Design review of a minibinder against a sulfotransferase domain-containing protein

The target was a sulfotransferase domain-containing protein from Marinobacter vinifirmus.

Target sequence: MANIFEKLFAMKAMIMNQNIPELAEQFDKPLFIWIRRDPIFNIQSALEARKRQYGDINTWYSFKIKEYPHLKDLDPLESVAGQIAAINRSVEQGIAALPEHKKLVVQYEDFCQRPEYYYNEITRRLVEQGGVRAEQVPEYSGEVSFSNTNRWRLEEYSQGDAERVYEAVTTGKE

Starting binder sequence: LEVFKENPKQTELSDNGKKEKIKKILKKYPKGVDPKSKVWVLVFDSDIDDDEPFQKLIKILEQLS

This is the structural model for those sequences.
Amino acid sequence: MANIFEKLFAMKAMIMNQNIPELAEQFDKPLFIWIRRDPIFNIQSALEARKRQYGDINTWYSFKIKEYPHLKDLDPLESVAGQIAAINRSVEQGIAALPEHKKLVVQYEDFCQRPEYYYNEITRRLVEQGGVRAEQVPEYSGEVSFSNTNRWRLEEYSQGDAERVYEAVTTGKE
Amino acid sequence: LEVFKENPKQTELSDNGKKEKIKKILKKYPKGVDPKSKVWVLVFDSDIDDDEPFQKLIKILEQLS
Repeated sequence: MANIFEKLFAMKAMIMNQNIPELAEQFDKPLFIWIRRDPIFNIQSALEARKRQYGDINTWYSFKIKEYPHLKDLDPLESVAGQIAAINRSVEQGIAALPEHKKLVVQYEDFCQRPEYYYNEITRRLVEQGGVRAEQVPEYSGEVSFSNTNRWRLEEYSQGDAERVYEAVTTGKE
Repeated sequence: LEVFKENPKQTELSDNGKKEKIKKILKKYPKGVDPKSKVWVLVFDSDIDDDEPFQKLIKILEQLS
């Protein structure tokens, strides 16, 4: 009898961040989750990935967003700051028109402090759109909290440099 | 709960908004994973090569198996 429940699927859909409206047309029962984080830690992670994958922070890592031609040859910090800003803007714009029950913004820092709140917000939305039956939603039994990983580790740039560069990129671009 | 992650080294995304390209990407998923007939959580973040935020989210959702 445990096998009569409909299976839930999850995907980290990052390569489609600029295609959310088209992606939404392909699903009948989607919940779009945007995990936001203090962007300097997204920047750090992307620079660390360049170093890990290529041994060179000057080499673009991962999918080429439409802004790639204008970002690829910038200073690494500016390049990645622009990459993160563009992805965040694309996700924000892409989910803006979706109905409330088909989207959720999860702030990573807040999620780590209170994961049960977000579990309830997610399950409520899944029930509202008819994908999960309310009586099949168990009470939350996971972690009370998570340790977040927001710690600056890079030596090539200061945390303040990343903050200033990201602010410049976002205020200059809207 | 069945979880899928795209390879962050994939580089062909310059053609935004093309419905057919999205369909081709979705066809790469295992048999029985049909976007029209199943319940999906689609997660977007800016942690390209760092899956920790995604994995924490998945961890709390595993209760919905």

All structures and effects on binding described here were computed, and none has been tested experimentally.

The Gln63Ile mutant's affinity was estimated to be close to that of the starting design, which remained the current lead. Isoleucine gave up glutamine's hydrogen bonds to target Ser141 but still lay against Tyr119 and Tyr140 and reached Pro138, so nonpolar contact may have offset the loss.

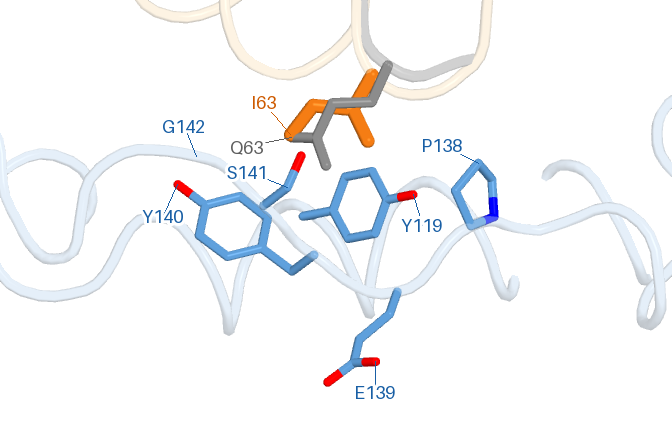
Binder Gln63Ile, old side chain gray and new orange, with target residues including Tyr119, Tyr140 and Ser141 in blue. Only one of the repeated predictions is pictured each time, with dashes for its possible hydrogen bonds; the description keeps to bonds found in a majority of the models.

For Phe4Leu + Lys9His + Lys19Val + Leu57Lys, the predicted binding verdict was much worse. Binder Leu57 had rested on target Ile33, Ile35 and Phe111, and lysine brought a charge to that hydrophobic patch while losing Ile33. This was a plausible cause, but the binder also lost position 4's contact with target Phe9 and position 19's salt bridge to target Glu25.

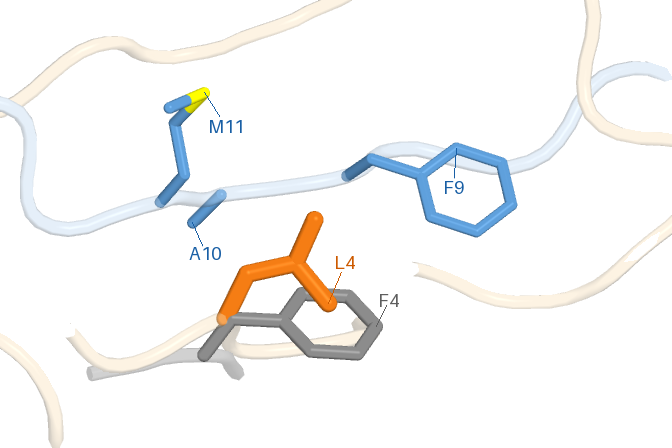
Binder Phe4Leu beside target Phe9, Ala10 and Met11.

Lys18Phe + Leu26Met + Val41Arg + Asp47Glu weakened predicted binding. Val41, in the binder's second strand, had fitted against target Ala10 and Ile33. Arginine lost both contacts and the backbone pairing with target Met11, suggesting a poor fit for a long, charged residue. Binder Met26 also let go of target Phe27, while binder Phe18 gained contacts without rescuing the mutant.

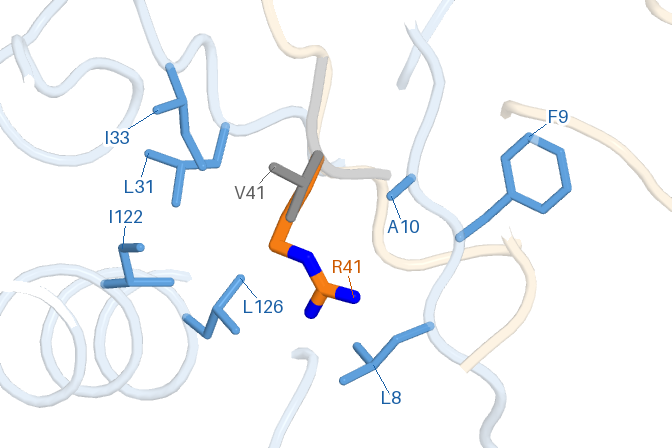
Binder Val41Arg among target Leu8, Ala10, Ile33 and Leu126.

The modeled interaction with the Glu2Val + Ser37Arg + Phe44Met + Asp47Arg mutant was essentially unaffected, and the current lead stood. Binder Met44 preserved the strand pairing and much of the hydrophobic contact, including target Phe32 and Val91. Salt bridges from the mutated positions to target Lys7 and Arg37 disappeared, and binder Arg47 faced a like charge. The contacts did not explain this tolerance.

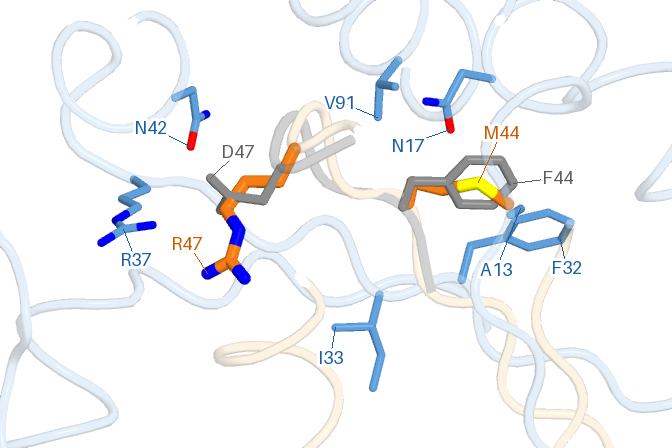
Binder Phe44Met + Asp47Arg with target Phe32, Arg37, Asn42 and Val91.

Next came Leu13Asp + Asn16Gly + Leu42Ile + Gln63Ile. It made little difference to predicted binding and was not kept. Binder Ile42 lost target Leu23, and binder Ile63 lost target Ser141. New backbone hydrogen bonds from binder Glu12 and Ser14 to target Lys64 may have compensated.

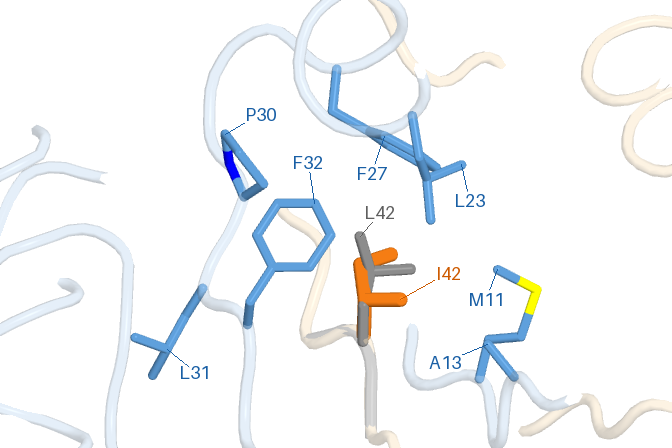
Binder Leu42Ile near target Met11, Leu23, Phe27 and Phe32.

The Gln63Gly mutant's estimated affinity was close to that of the current lead, which was retained. Removing the side chain erased its contacts with target Tyr119, Tyr140 and Ser141, implying that this position near the end of the binder's second helix contributed little overall.

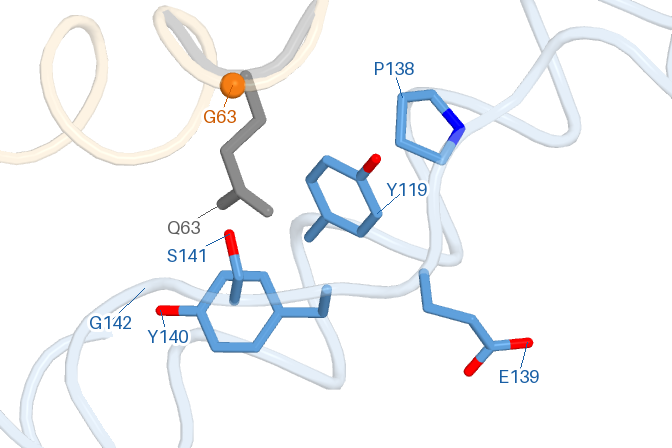
Binder Gln63Gly beside target Tyr119, Pro138, Tyr140 and Ser141.

For Glu2Lys + Asp15Tyr + Ser46Ala + Asp51Asn, the computed verdict was improved binding, and this mutant became the current lead. Binder Asp15 had only grazed the target, whereas tyrosine reached the target loop at Ile65 and Lys66. That added surface may have helped, although no mutation was tested alone. The gain came despite losing binder Ser46's hydrogen bond to target Asn88 and the salt bridges from binder Glu2 and Asp51 to target Lys7 and Lys12.

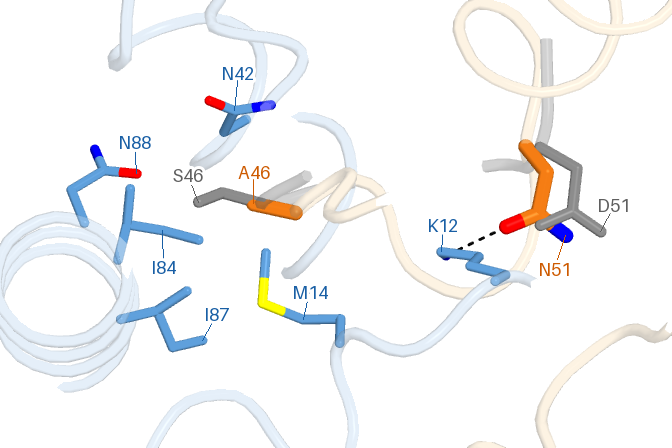
Binder Ser46Ala + Asp51Asn with target Lys12, Asn42, Ile84 and Asn88.

Phe4Lys + Leu42Ile + Val43Ala + Glu52Ile was predicted to weaken binding. Binder Lys4 maintained the first strand's backbone pairing but lost the ring's contacts with target Phe9 and Met11, and binder Ile52 could not replace glutamate's hydrogen bond to target Thr149. Either loss could have mattered. The second strand changed less, with binder Ile42 losing target Leu23 and binder Ala43 still touching target Ile35.

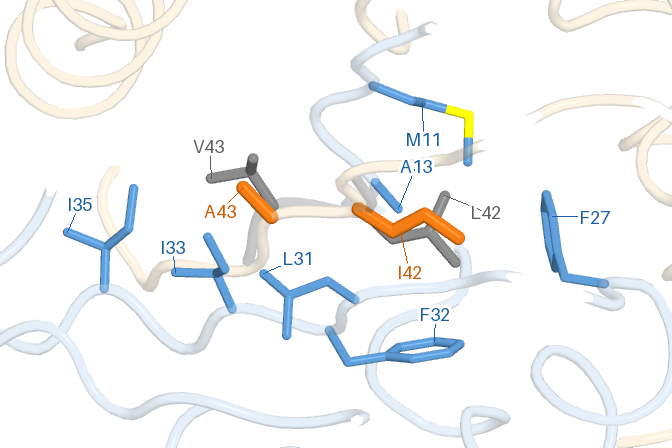
Binder Leu42Ile + Val43Ala against target Met11, Phe27, Phe32 and Ile35.

The modeled interaction benefited from Glu6Asp + Gly17Leu + Pro30Phe + Trp40Val, which became the current lead. Binder Phe30 met target Phe9 and Phe27, an aromatic surface that proline had not engaged, and the smaller Val40 may have made room for it. Binder Asp6 traded a salt bridge with target Lys12 for backbone pairing, while binder Leu17 settled against target Asn19. Their separate contributions were unresolved.

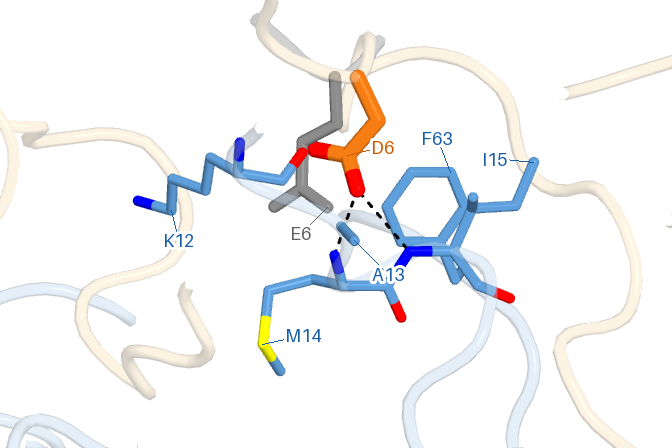
Binder Glu6Asp beside target Lys12, Met14, Ile15 and Phe63.

Ser14Thr followed. It scarcely changed predicted binding and was set aside. Threonine retained the hydrogen bonds to target Lys64, exchanged one with Asn17 for one with Asn19, and touched Phe63, consistent with either small hydroxyl residue suiting this loop.

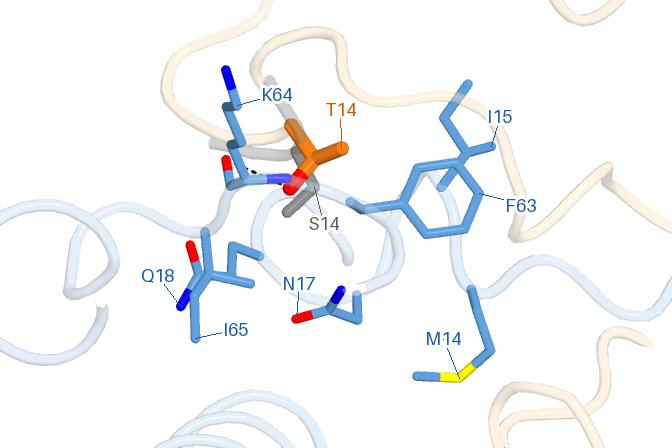
Binder Ser14Thr near target Ile15, Asn17, Phe63 and Lys64.

The affinity of Leu1Met + Tyr15Asn + Asp49Ala + Glu52Ala was estimated to be lower than that of the current lead. Alanine removed binder Asp49's salt bridge to target Arg52 and hydrogen bond to Tyr61, as well as binder Glu52's bonds to target Tyr108 and Thr149. Binder Asn15 also covered less of the target loop than tyrosine had. Both polar bonding and lost surface were plausible causes.

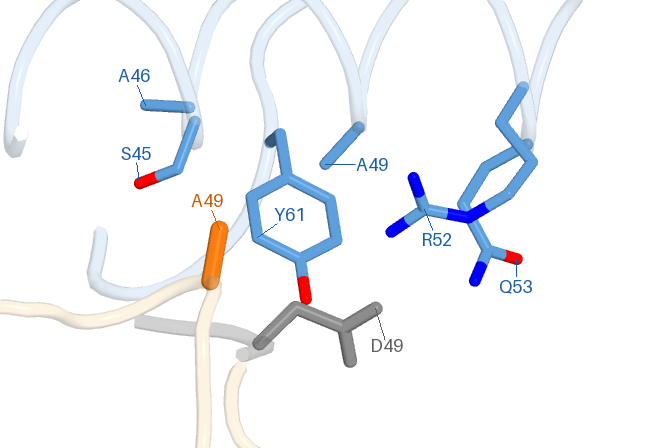
Binder Asp49Ala with target Ser45, Arg52 and Tyr61.

For Asp6Asn + Pro8Glu + Asn51Tyr + Leu64Ile, the predicted verdict was poorer binding. Binder Asn6 lost aspartate's hydrogen bonds to the target backbone at Lys12, Met14 and Ile15, and binder Glu8 left target Tyr61 and Ser62. Binder Lys2 now paired with target Lys12, while position 64 moved to target Val132 and Pro138. Changes at both ends suggested a shifted pose that could not be assigned to one mutation.

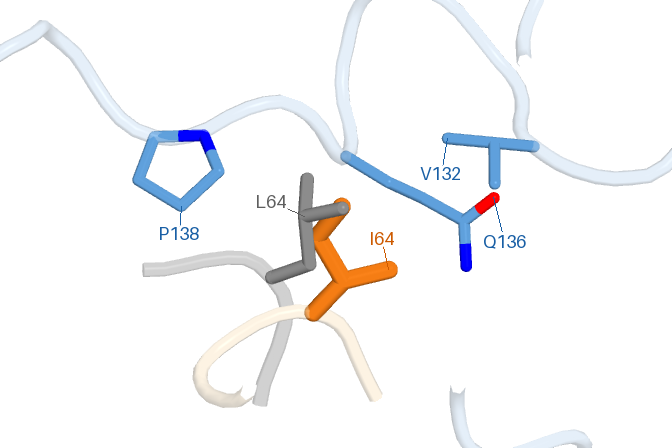
Binder Leu64Ile, with the old binder laid onto the new pose, near target Val132, Gln136 and Pro138.

Leu61Phe left predicted binding about unchanged and was not adopted. The ring kept leucine's contact with target Ile122 and added Phe5 and Tyr119, so this helix position apparently accepted more bulk without rewarding it.

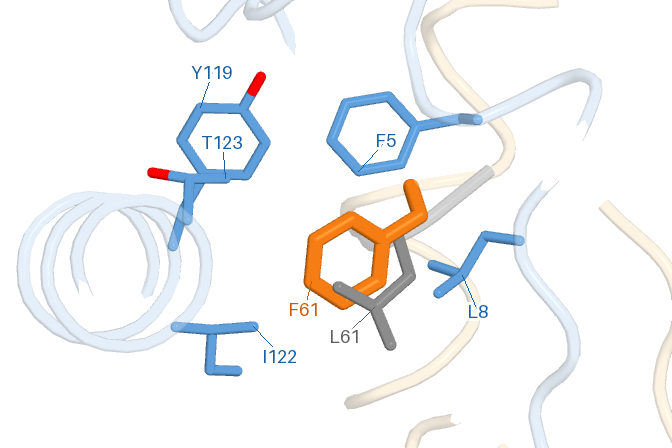
Binder Leu61Phe among target Phe5, Tyr119 and Ile122.

The computed interaction with Leu17Met + Asp47Asn + Leu61Phe + Gln63Asn was largely unaffected, leaving the current lead in place. Binder Asn47 replaced the salt bridge to target Arg37 with a hydrogen bond, again suggesting that a negative charge was dispensable there. Binder Met17 and Phe61 added hydrophobic contact, while binder Asn63 largely withdrew from the target.

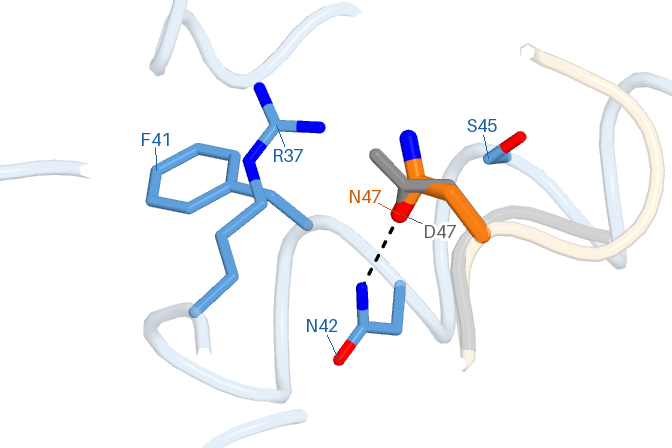
Binder Asp47Asn beside target Arg37, Asn42 and Ser45.

The next mutant was Ser14Thr + Tyr29Thr + Ile48Leu + Glu52Asp. Predicted binding held steady, and it was not carried forward. Binder Thr29 still touched target Met11, binder Leu48 found other neighbors in target Met14 and Ile87, and binder Asp52 kept a hydrogen bond to target Tyr108. The replacements seemed to preserve enough of the original chemistry.

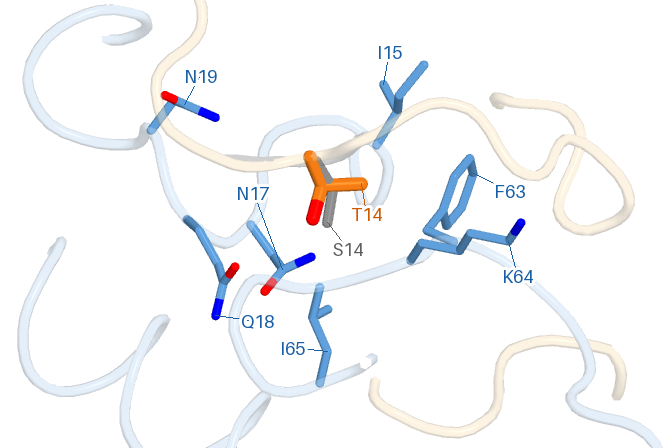
Binder Ser14Thr with target Ile15, Asn19, Phe63 and Lys64.

The Leu13Asp mutant's affinity was estimated to be higher than that of the current lead, which it replaced. Leucine had leaned on target Lys64, whereas aspartate only brushed Lys64 and Ile15. An acid may suit a loop near lysine, but no salt bridge appeared and the contacts offered no clear explanation. The same mutation had brought no net gain in an earlier combination on the starting design.

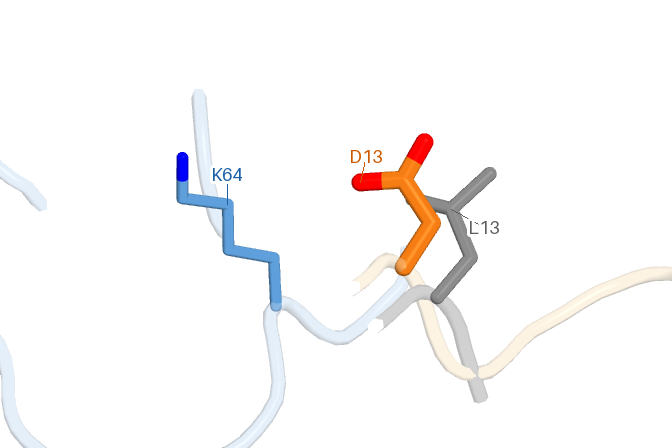
Binder Leu13Asp beside target Lys64.

For Tyr29Gln + Val39Thr + Leu42Ile + Gln63Thr, the modeled verdict was weaker binding. Binder Gln29 lost most of tyrosine's contact with target Met11 and Ala13, and binder Thr39 put a hydroxyl against target Leu8. Added polarity at these hydrophobic sites may have been costly. Binder Ile42 and Thr63 also shed contacts, though changes at those positions had been tolerated before.

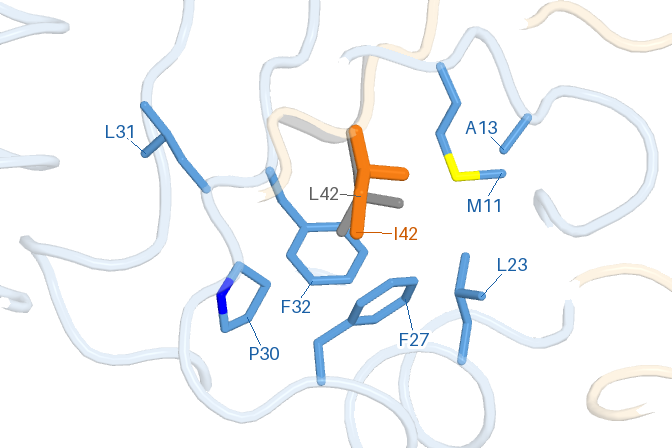
Binder Leu42Ile near target Met11, Phe27, Pro30 and Phe32.

The best design overall carried Glu2Lys + Glu6Asp + Leu13Asp + Asp15Tyr + Gly17Leu + Pro30Phe + Trp40Val + Ser46Ala + Asp51Asn. It was predicted to bind far better than the start, with a confidently modeled interface.

Final binder sequence: LKVFKDNPKQTEDSYNLKKEKIKKILKKYFKGVDPKSKVVVLVFDADIDDNEPFQKLIKILEQLS

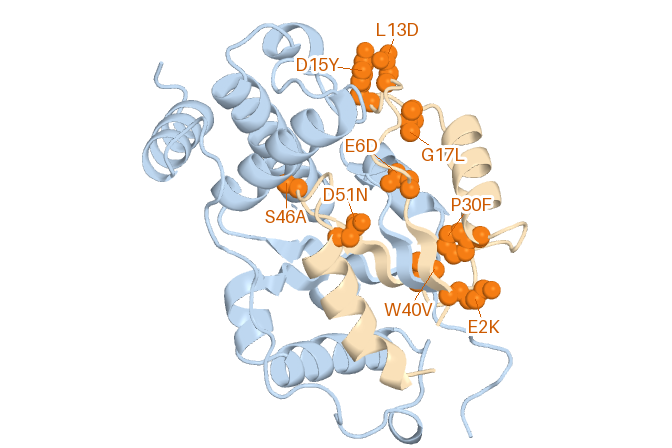
The final complex, with the target pale blue, the binder pale orange and side chains that differ from the start as orange spheres.

The predictions favored a binder whose strands, around positions 2 to 6 and 39 to 44, paired with the target backbone along Leu8 to Lys12 and Lys29 to Ile35. Hydrophobic side chains supported this arrangement at binder Phe4, Val39, Val41, Leu42 and Phe44, with Leu57 and Ile60 against target Phe111. The favored combinations put aromatics at binder positions 15 and 30, valine at 40 and aspartate at 6, and retained acids at 49 and 52, near target Arg52 and Tyr108. Only binder Asp13 produced a predicted gain in isolation. Binder positions 47 and 63 accepted varied chemistry, and 61 accepted a larger hydrophobic residue. On the evidence of combined mutations, the changes to avoid in the binder were positive charges at 4, 41 and 57, added polarity at 29 and 39 together, removal of the acids at 49 and 52, and disruption of the loop at Asp6 and Pro8.